Minibinder designs against a Roseibium sulfurtransferase

The target was a rhodanese-related sulfurtransferase from Roseibium, possibly a single domain of it.

Target sequence: MIPRKDFQRINVQTARELASRDDVLIIDVRDVKAYKKQHIPEARNVSINNLAAILDSAPRDMPVLIYCYRGYASQDYARAFSDFRFQEVYSLDGGYDAWHQSEIEAQDLDAQDLTLKTMALV

Starting binder sequence: ESLLRKLIRLIRELAEDPEEAARAAYRLLILFSSFSPAELEEEARLSPEELFERIVELLREEFGEEVAEAFAEEYRRNQ

Nothing was measured in the laboratory, so all structures and effects on binding described here are computed predictions.

Trial 1. Tryptophan in place of the binder's Leu10, with lysine in place of Ala24, gave a far poorer predicted binder. Leu10, on the first helix, had packed against the target's Asp56 and Phe84, and Ala24, on the second, against Asp83. The variant could not be placed reliably. An indole may have been too bulky beside Phe84, but the two effects could not be separated.

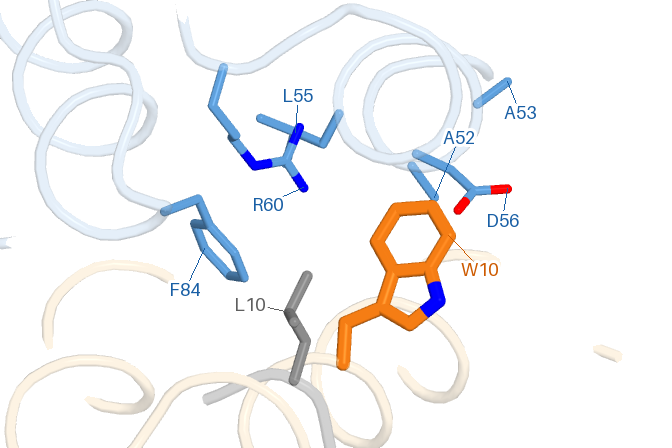
Tryptophan in place of Leu10 near the target's Asp56 and Phe84, with the old side chain gray, the new one orange and target residues blue. These views use one predicted model apiece and draw its polar contacts as dashes; the text follows the consensus of the predictions, so the two can differ.

Trial 2. With tryptophan in place of Leu14 and lysine in place of Leu28, predicted affinity was much lower. Both leucines had rested on the target's Phe84, and Leu14 also met Arg85, including through a backbone hydrogen bond. No convincing complex emerged. Extra bulk or a buried charge could each have spoiled this greasy contact.

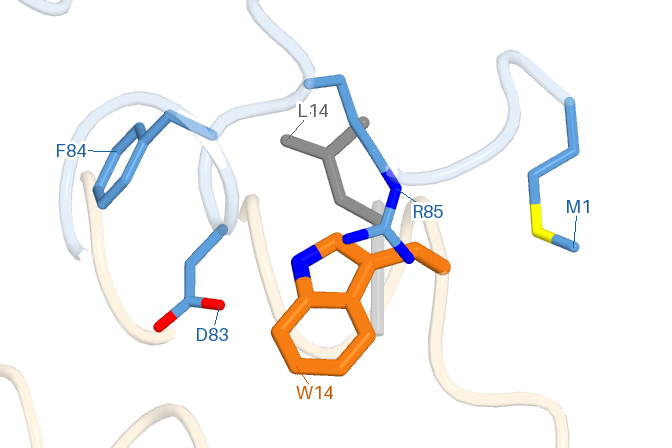
Tryptophan in place of Leu14, with the target's Asp83, Phe84 and Arg85.

Trial 3. Glutamine in place of Glu20 and glutamate in place of Phe32 were together predicted to be highly deleterious. The first removed the charge paired with the target's Arg85, and the second put a carboxylate where a ring had covered the target's Leu51. Either might explain why no dependable pose was found.

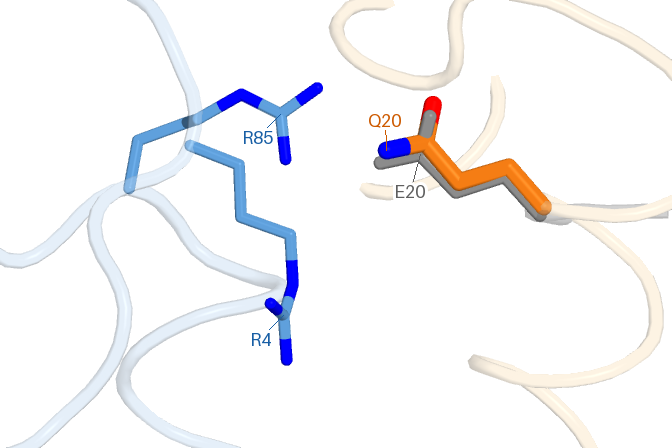
Glutamine in place of Glu20, overlaid on the earlier pose, with the target's Arg4 and Arg85.

Trial 4. Proline in place of Leu3, methionine in place of Ala24 and histidine in place of Arg27 made a better predicted binder. The pose shifted, and position 3 moved from the target's Ala52 to Asn49. Met24 reached the target's Phe84 as well as Asp83. His27 stayed on the target's Arg79 and exchanged the salt bridge to Asp83 for a hydrogen bond, while removing a positive charge near Arg4. Added nonpolar packing and less repulsion may have outweighed the loss of Leu7 and Leu28 from the target's Phe84 and of Leu31 from its Leu51. This became the running best.

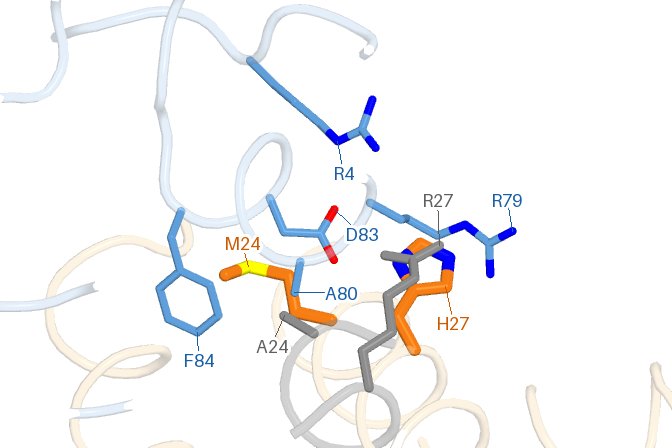
Histidine in place of Arg27 and methionine in place of Ala24, with the target's Arg4, Arg79, Asp83 and Phe84.

Trial 5. The modelled interface deteriorated sharply with phenylalanine in place of Leu7, leucine in place of Ile11 and histidine in place of Ala15. Leu7 had packed on the target's Ala52, whereas Phe7 also spread over Ile48, Leu51, Leu55 and Phe84. Leu11 stayed on the target's Phe84, and His15 made no lasting contact. However, Leu14 lost its hold on the target's Arg85, and Met24 left Phe84. The larger ring may have gained its contacts by displacing more useful ones.

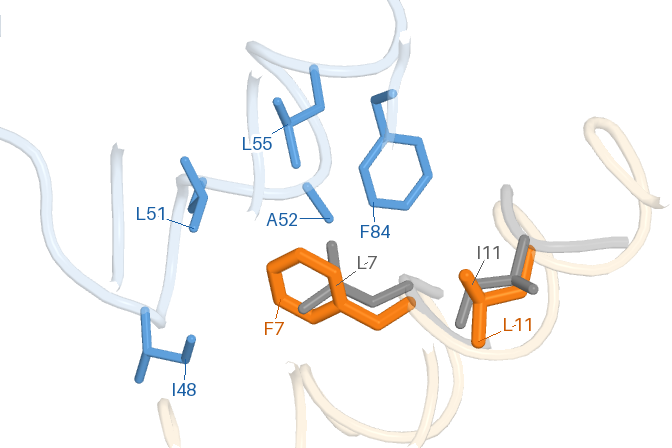
Phenylalanine in place of Leu7 and leucine in place of Ile11, with the target's Ile48, Leu51, Ala52, Leu55 and Phe84.

Trial 6. Serine in place of Glu41 and tyrosine in place of Ala44 were predicted to be neutral, and were not kept. Both lay in a binder loop. Ser41 only grazed the target's Asn49, on which the glutamate had packed, and Tyr44 came no closer to engaging Ile48 than alanine had. These positions seemed peripheral.

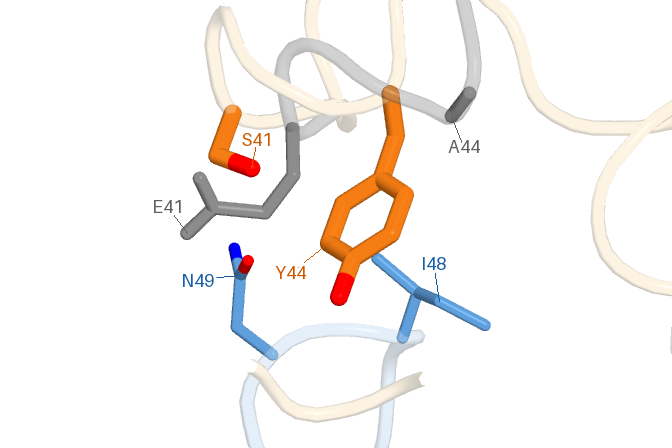
Serine in place of Glu41 and tyrosine in place of Ala44, with the target's Ile48 and Asn49.

Trial 7. Predicted affinity was higher with valine in place of Leu14 and glycine in place of Ala22, and both were carried forward. Val14 kept the packing on the target's Phe84 and Arg85 and the backbone hydrogen bond to Arg85. Position 22 had no persistent target contact before or after. A shorter side chain may have fitted more comfortably at 14, but the contacts did not explain the gain.

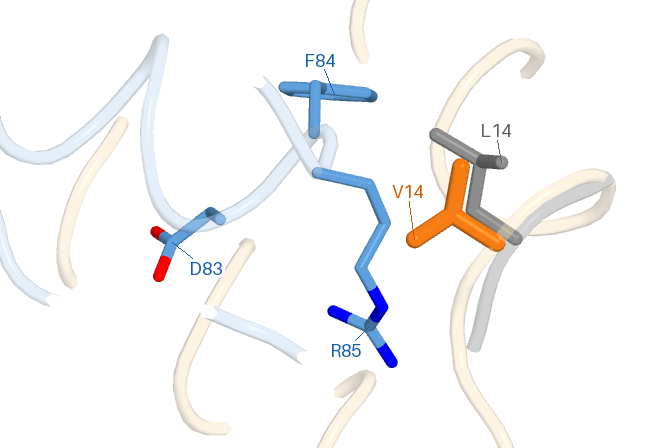
Valine in place of Leu14, with the target's Asp83, Phe84 and Arg85.

Trial 8. Leucine in place of Ile30 and glutamine in place of Leu31 were predicted to be very harmful. Position 30 only brushed the target either way. Leu31 had packed on the target's Asp76 and Tyr77, while Gln31 lay against Asp76 and Ile48, giving up the tyrosine. A polar amide in this nonpolar packing position was the likelier problem.

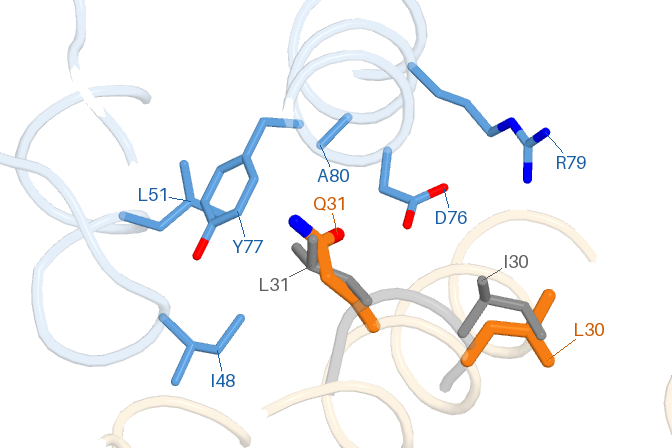
Glutamine in place of Leu31 and leucine in place of Ile30, with the target's Ile48, Asp76, Tyr77 and Arg79.

Trial 9. Valine in place of Ile11, with glycine in place of Ser34, gave a poorer predicted binder. Val11 still met the target's Phe84, though with a shorter side chain. Gly34 lost a glancing contact with the target's Asp76, and glycine also tends to loosen a helix. Either could have contributed.

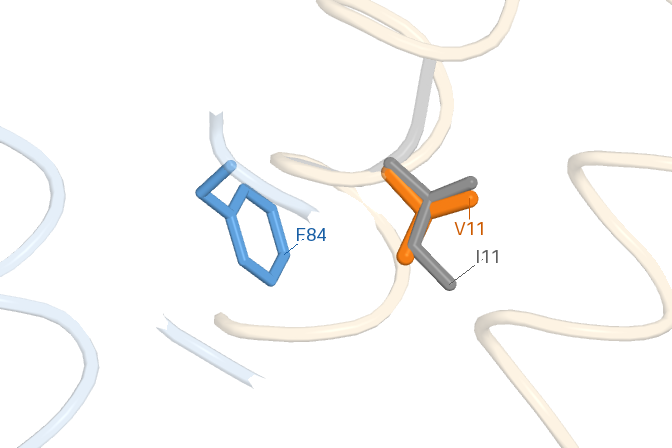
Valine in place of Ile11, with the target's Phe84.

Trial 10. Predicted affinity was far lower with alanine in place of Ile11 and phenylalanine in place of His27. Ala11 offered the target's Phe84 only a methyl group. Phe27 packed on the target's Asp76 and Arg79 but could not reproduce the histidine's hydrogen bond to Asp83. The pair probably weakened nonpolar and polar anchoring at once.

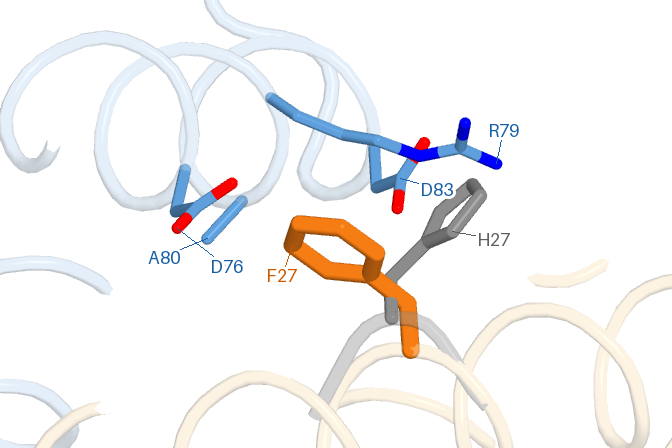
Phenylalanine in place of His27, with the target's Asp76, Arg79, Ala80 and Asp83.

Trial 11. Tryptophan in place of Met24 and serine in place of Phe32 were predicted to be severely deleterious. Met24 had lain across the target's Asp83 and Phe84, and Phe32 by now rested on Ile48. The variant had no trustworthy pose. Crowding at 24 was possible, and, as in trial 3, position 32 had turned polar.

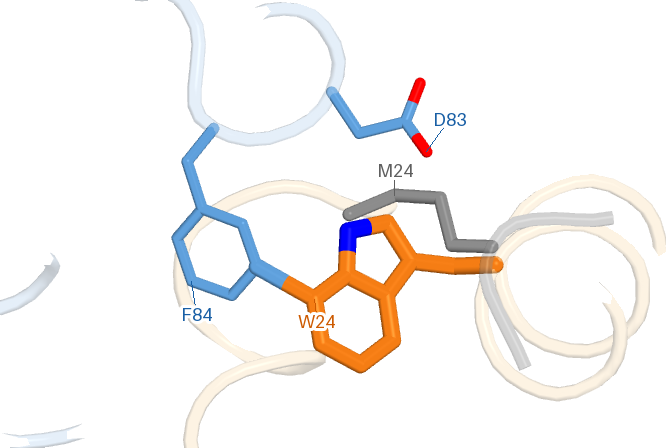
Tryptophan in place of Met24, with the target's Asp83 and Phe84.

Trial 12. Glutamine in place of Glu16 and aspartate in place of Glu20 left predicted affinity essentially unchanged, and the running best stood. Gln16 settled against the target's Met1, which the glutamate had only skimmed. Asp20 preserved the salt bridge to the target's Arg85, suggesting that either acid could serve there.

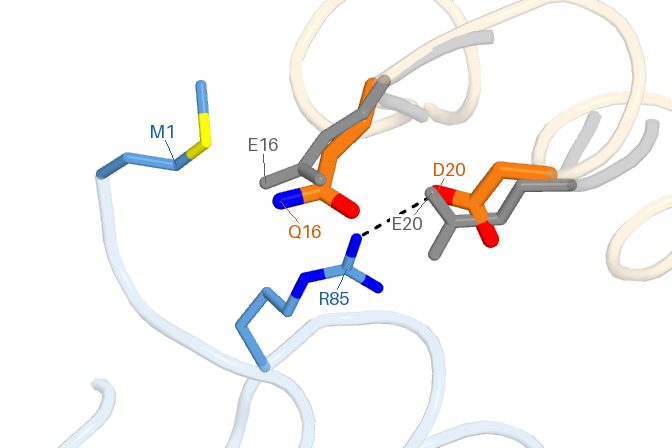
Glutamine in place of Glu16 and aspartate in place of Glu20, with the target's Met1 and Arg85.

Trial 13. Lysine in place of Met24 and histidine in place of Phe35 were predicted to be harmless, though not helpful enough to keep. Lys24 gave up the target's Phe84 but formed a salt bridge with Asp83 and a hydrogen bond to its backbone. His35 reached the target's Tyr77, whereas Phe35 had lost its steady contacts by this stage. Polar gains apparently offset the lost packing, which also cast suspicion on Trp10 in trial 1.

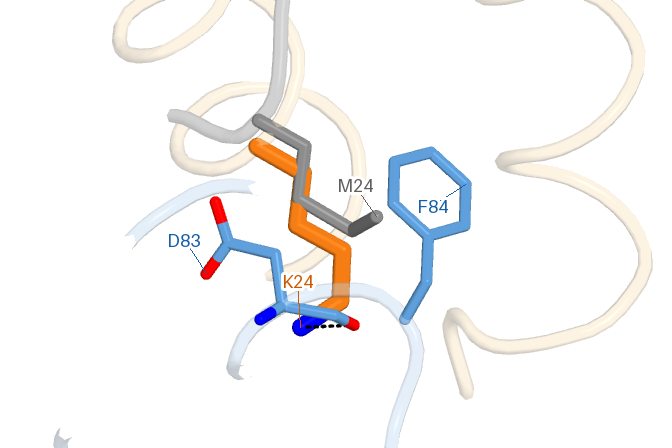
Lysine in place of Met24, with the target's Asp83 and Phe84.

Trial 14. Leucine in place of Glu16, methionine in place of Leu31 and valine in place of Pro37 made neither a better nor a poorer predicted binder, and were dropped. Leu16 packed on the target's Met1, and Val37 found Ile48. Met31 exchanged the target's Asp76 for Leu51 while holding Tyr77. Beside trial 8, this suggested that position 31 needed nonpolar character more than a particular shape.

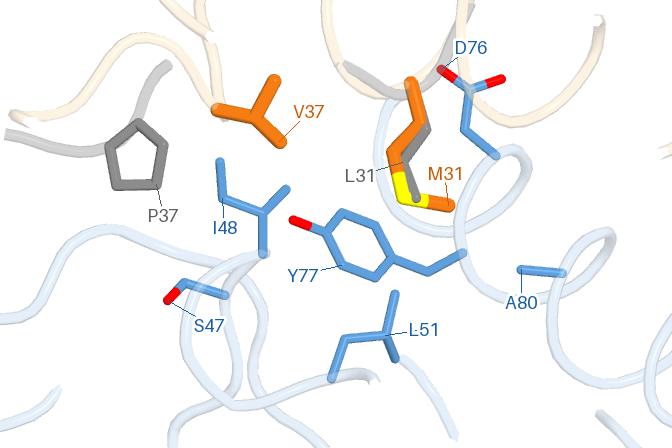
Methionine in place of Leu31 and valine in place of Pro37, with the target's Ile48, Leu51, Asp76 and Tyr77.

Trial 15. The modelled interface held steady with leucine in place of Phe32, alanine in place of Ser34 and serine in place of Pro37, so the running best remained. Leu32 took over the packing on the target's Ile48, while positions 34 and 37 still contributed little or no contact. Position 32 apparently needed a hydrophobic side chain, but not necessarily a ring.

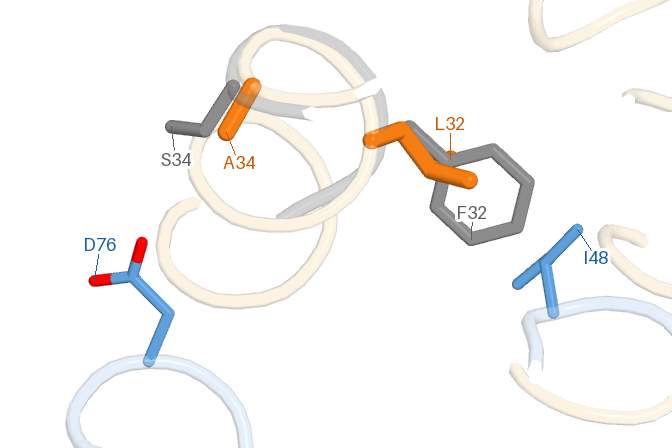
Leucine in place of Phe32 and alanine in place of Ser34, with the target's Ile48 and Asp76.

Trial 16. Tryptophan in place of Pro3 and threonine in place of Phe35 were predicted to be neutral, and neither was retained. Trp3 kept the packing on the target's Asn49, added a hydrogen bond to it and reached Ile48. Thr35 scarcely met the target's Tyr77. There seemed to be room for bulk at position 3, but little reward.

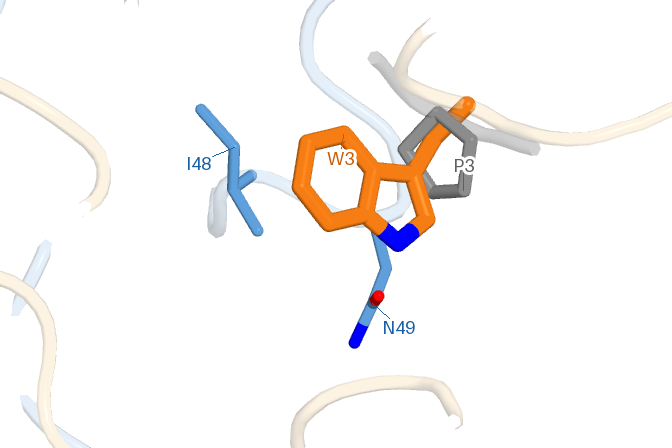
Tryptophan in place of Pro3, with the target's Ile48 and Asn49.

Trial 17. The modelled interface improved with alanine in place of Phe35 and glycine in place of Glu41. Ala35 packed on the target's Ile48, where the ring had made no stable contact, and Gly41 lost only a faint touch on Asn49. The binder's Glu39 and Leu40 also closed onto the target's Ile48, with Glu39 reaching Ser47 too. Smaller residues may have let this loop settle closer, though neither replacement was tested alone. Both were kept.

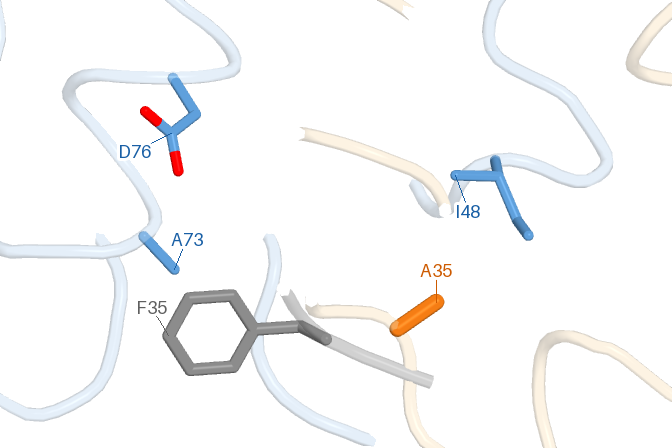
Alanine in place of Phe35, with the target's Ile48, Ala73 and Asp76.

The design from trial 17 was the best overall and a far better predicted binder than the start, with a confidently modelled interface. It had acquired Pro3, Val14, Gly22, Met24, His27, Ala35 and Gly41.

Final binder sequence: ESPLRKLIRLIREVAEDPEEAGRMAYHLLILFSSASPAELGEEARLSPEELFERIVELLREEFGEEVAEAFAEEYRRNQ

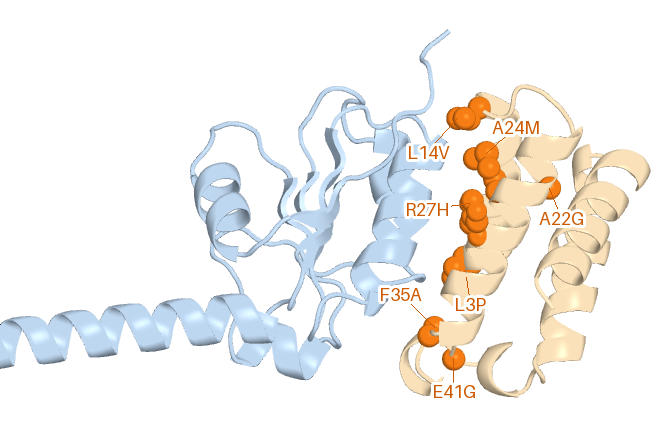
The final complex, with the target pale blue, the binder pale orange and side chains that differ from the start shown as orange spheres.

The predictions favor moderately sized nonpolar side chains around the target's Phe84, supplied by the binder's Leu10, Val14 and Met24, with isoleucine retained at 11 and Leu7 on the target's Leu51 and Ala52. Along the target's polar edge, they favor an acid at binder position 20 for Arg85 and a hydrogen-bonding histidine at 27 for Asp83, with lysine an acceptable alternative at 24. Binder positions 31 and 32 are best kept hydrophobic against the target's Tyr77 and Ile48, and small residues at 35 and 41 appear to help the loop approach Ile48.

Replacements are mostly judged in combination here, so the cautions are inferences. The predictions disfavor tryptophan at binder positions 10, 14 or 24, phenylalanine at 7 or 27, shrinking Ile11, lysine at 28, and polar side chains at 31 or 32. Extra contacts at the rim do not by themselves raise predicted affinity.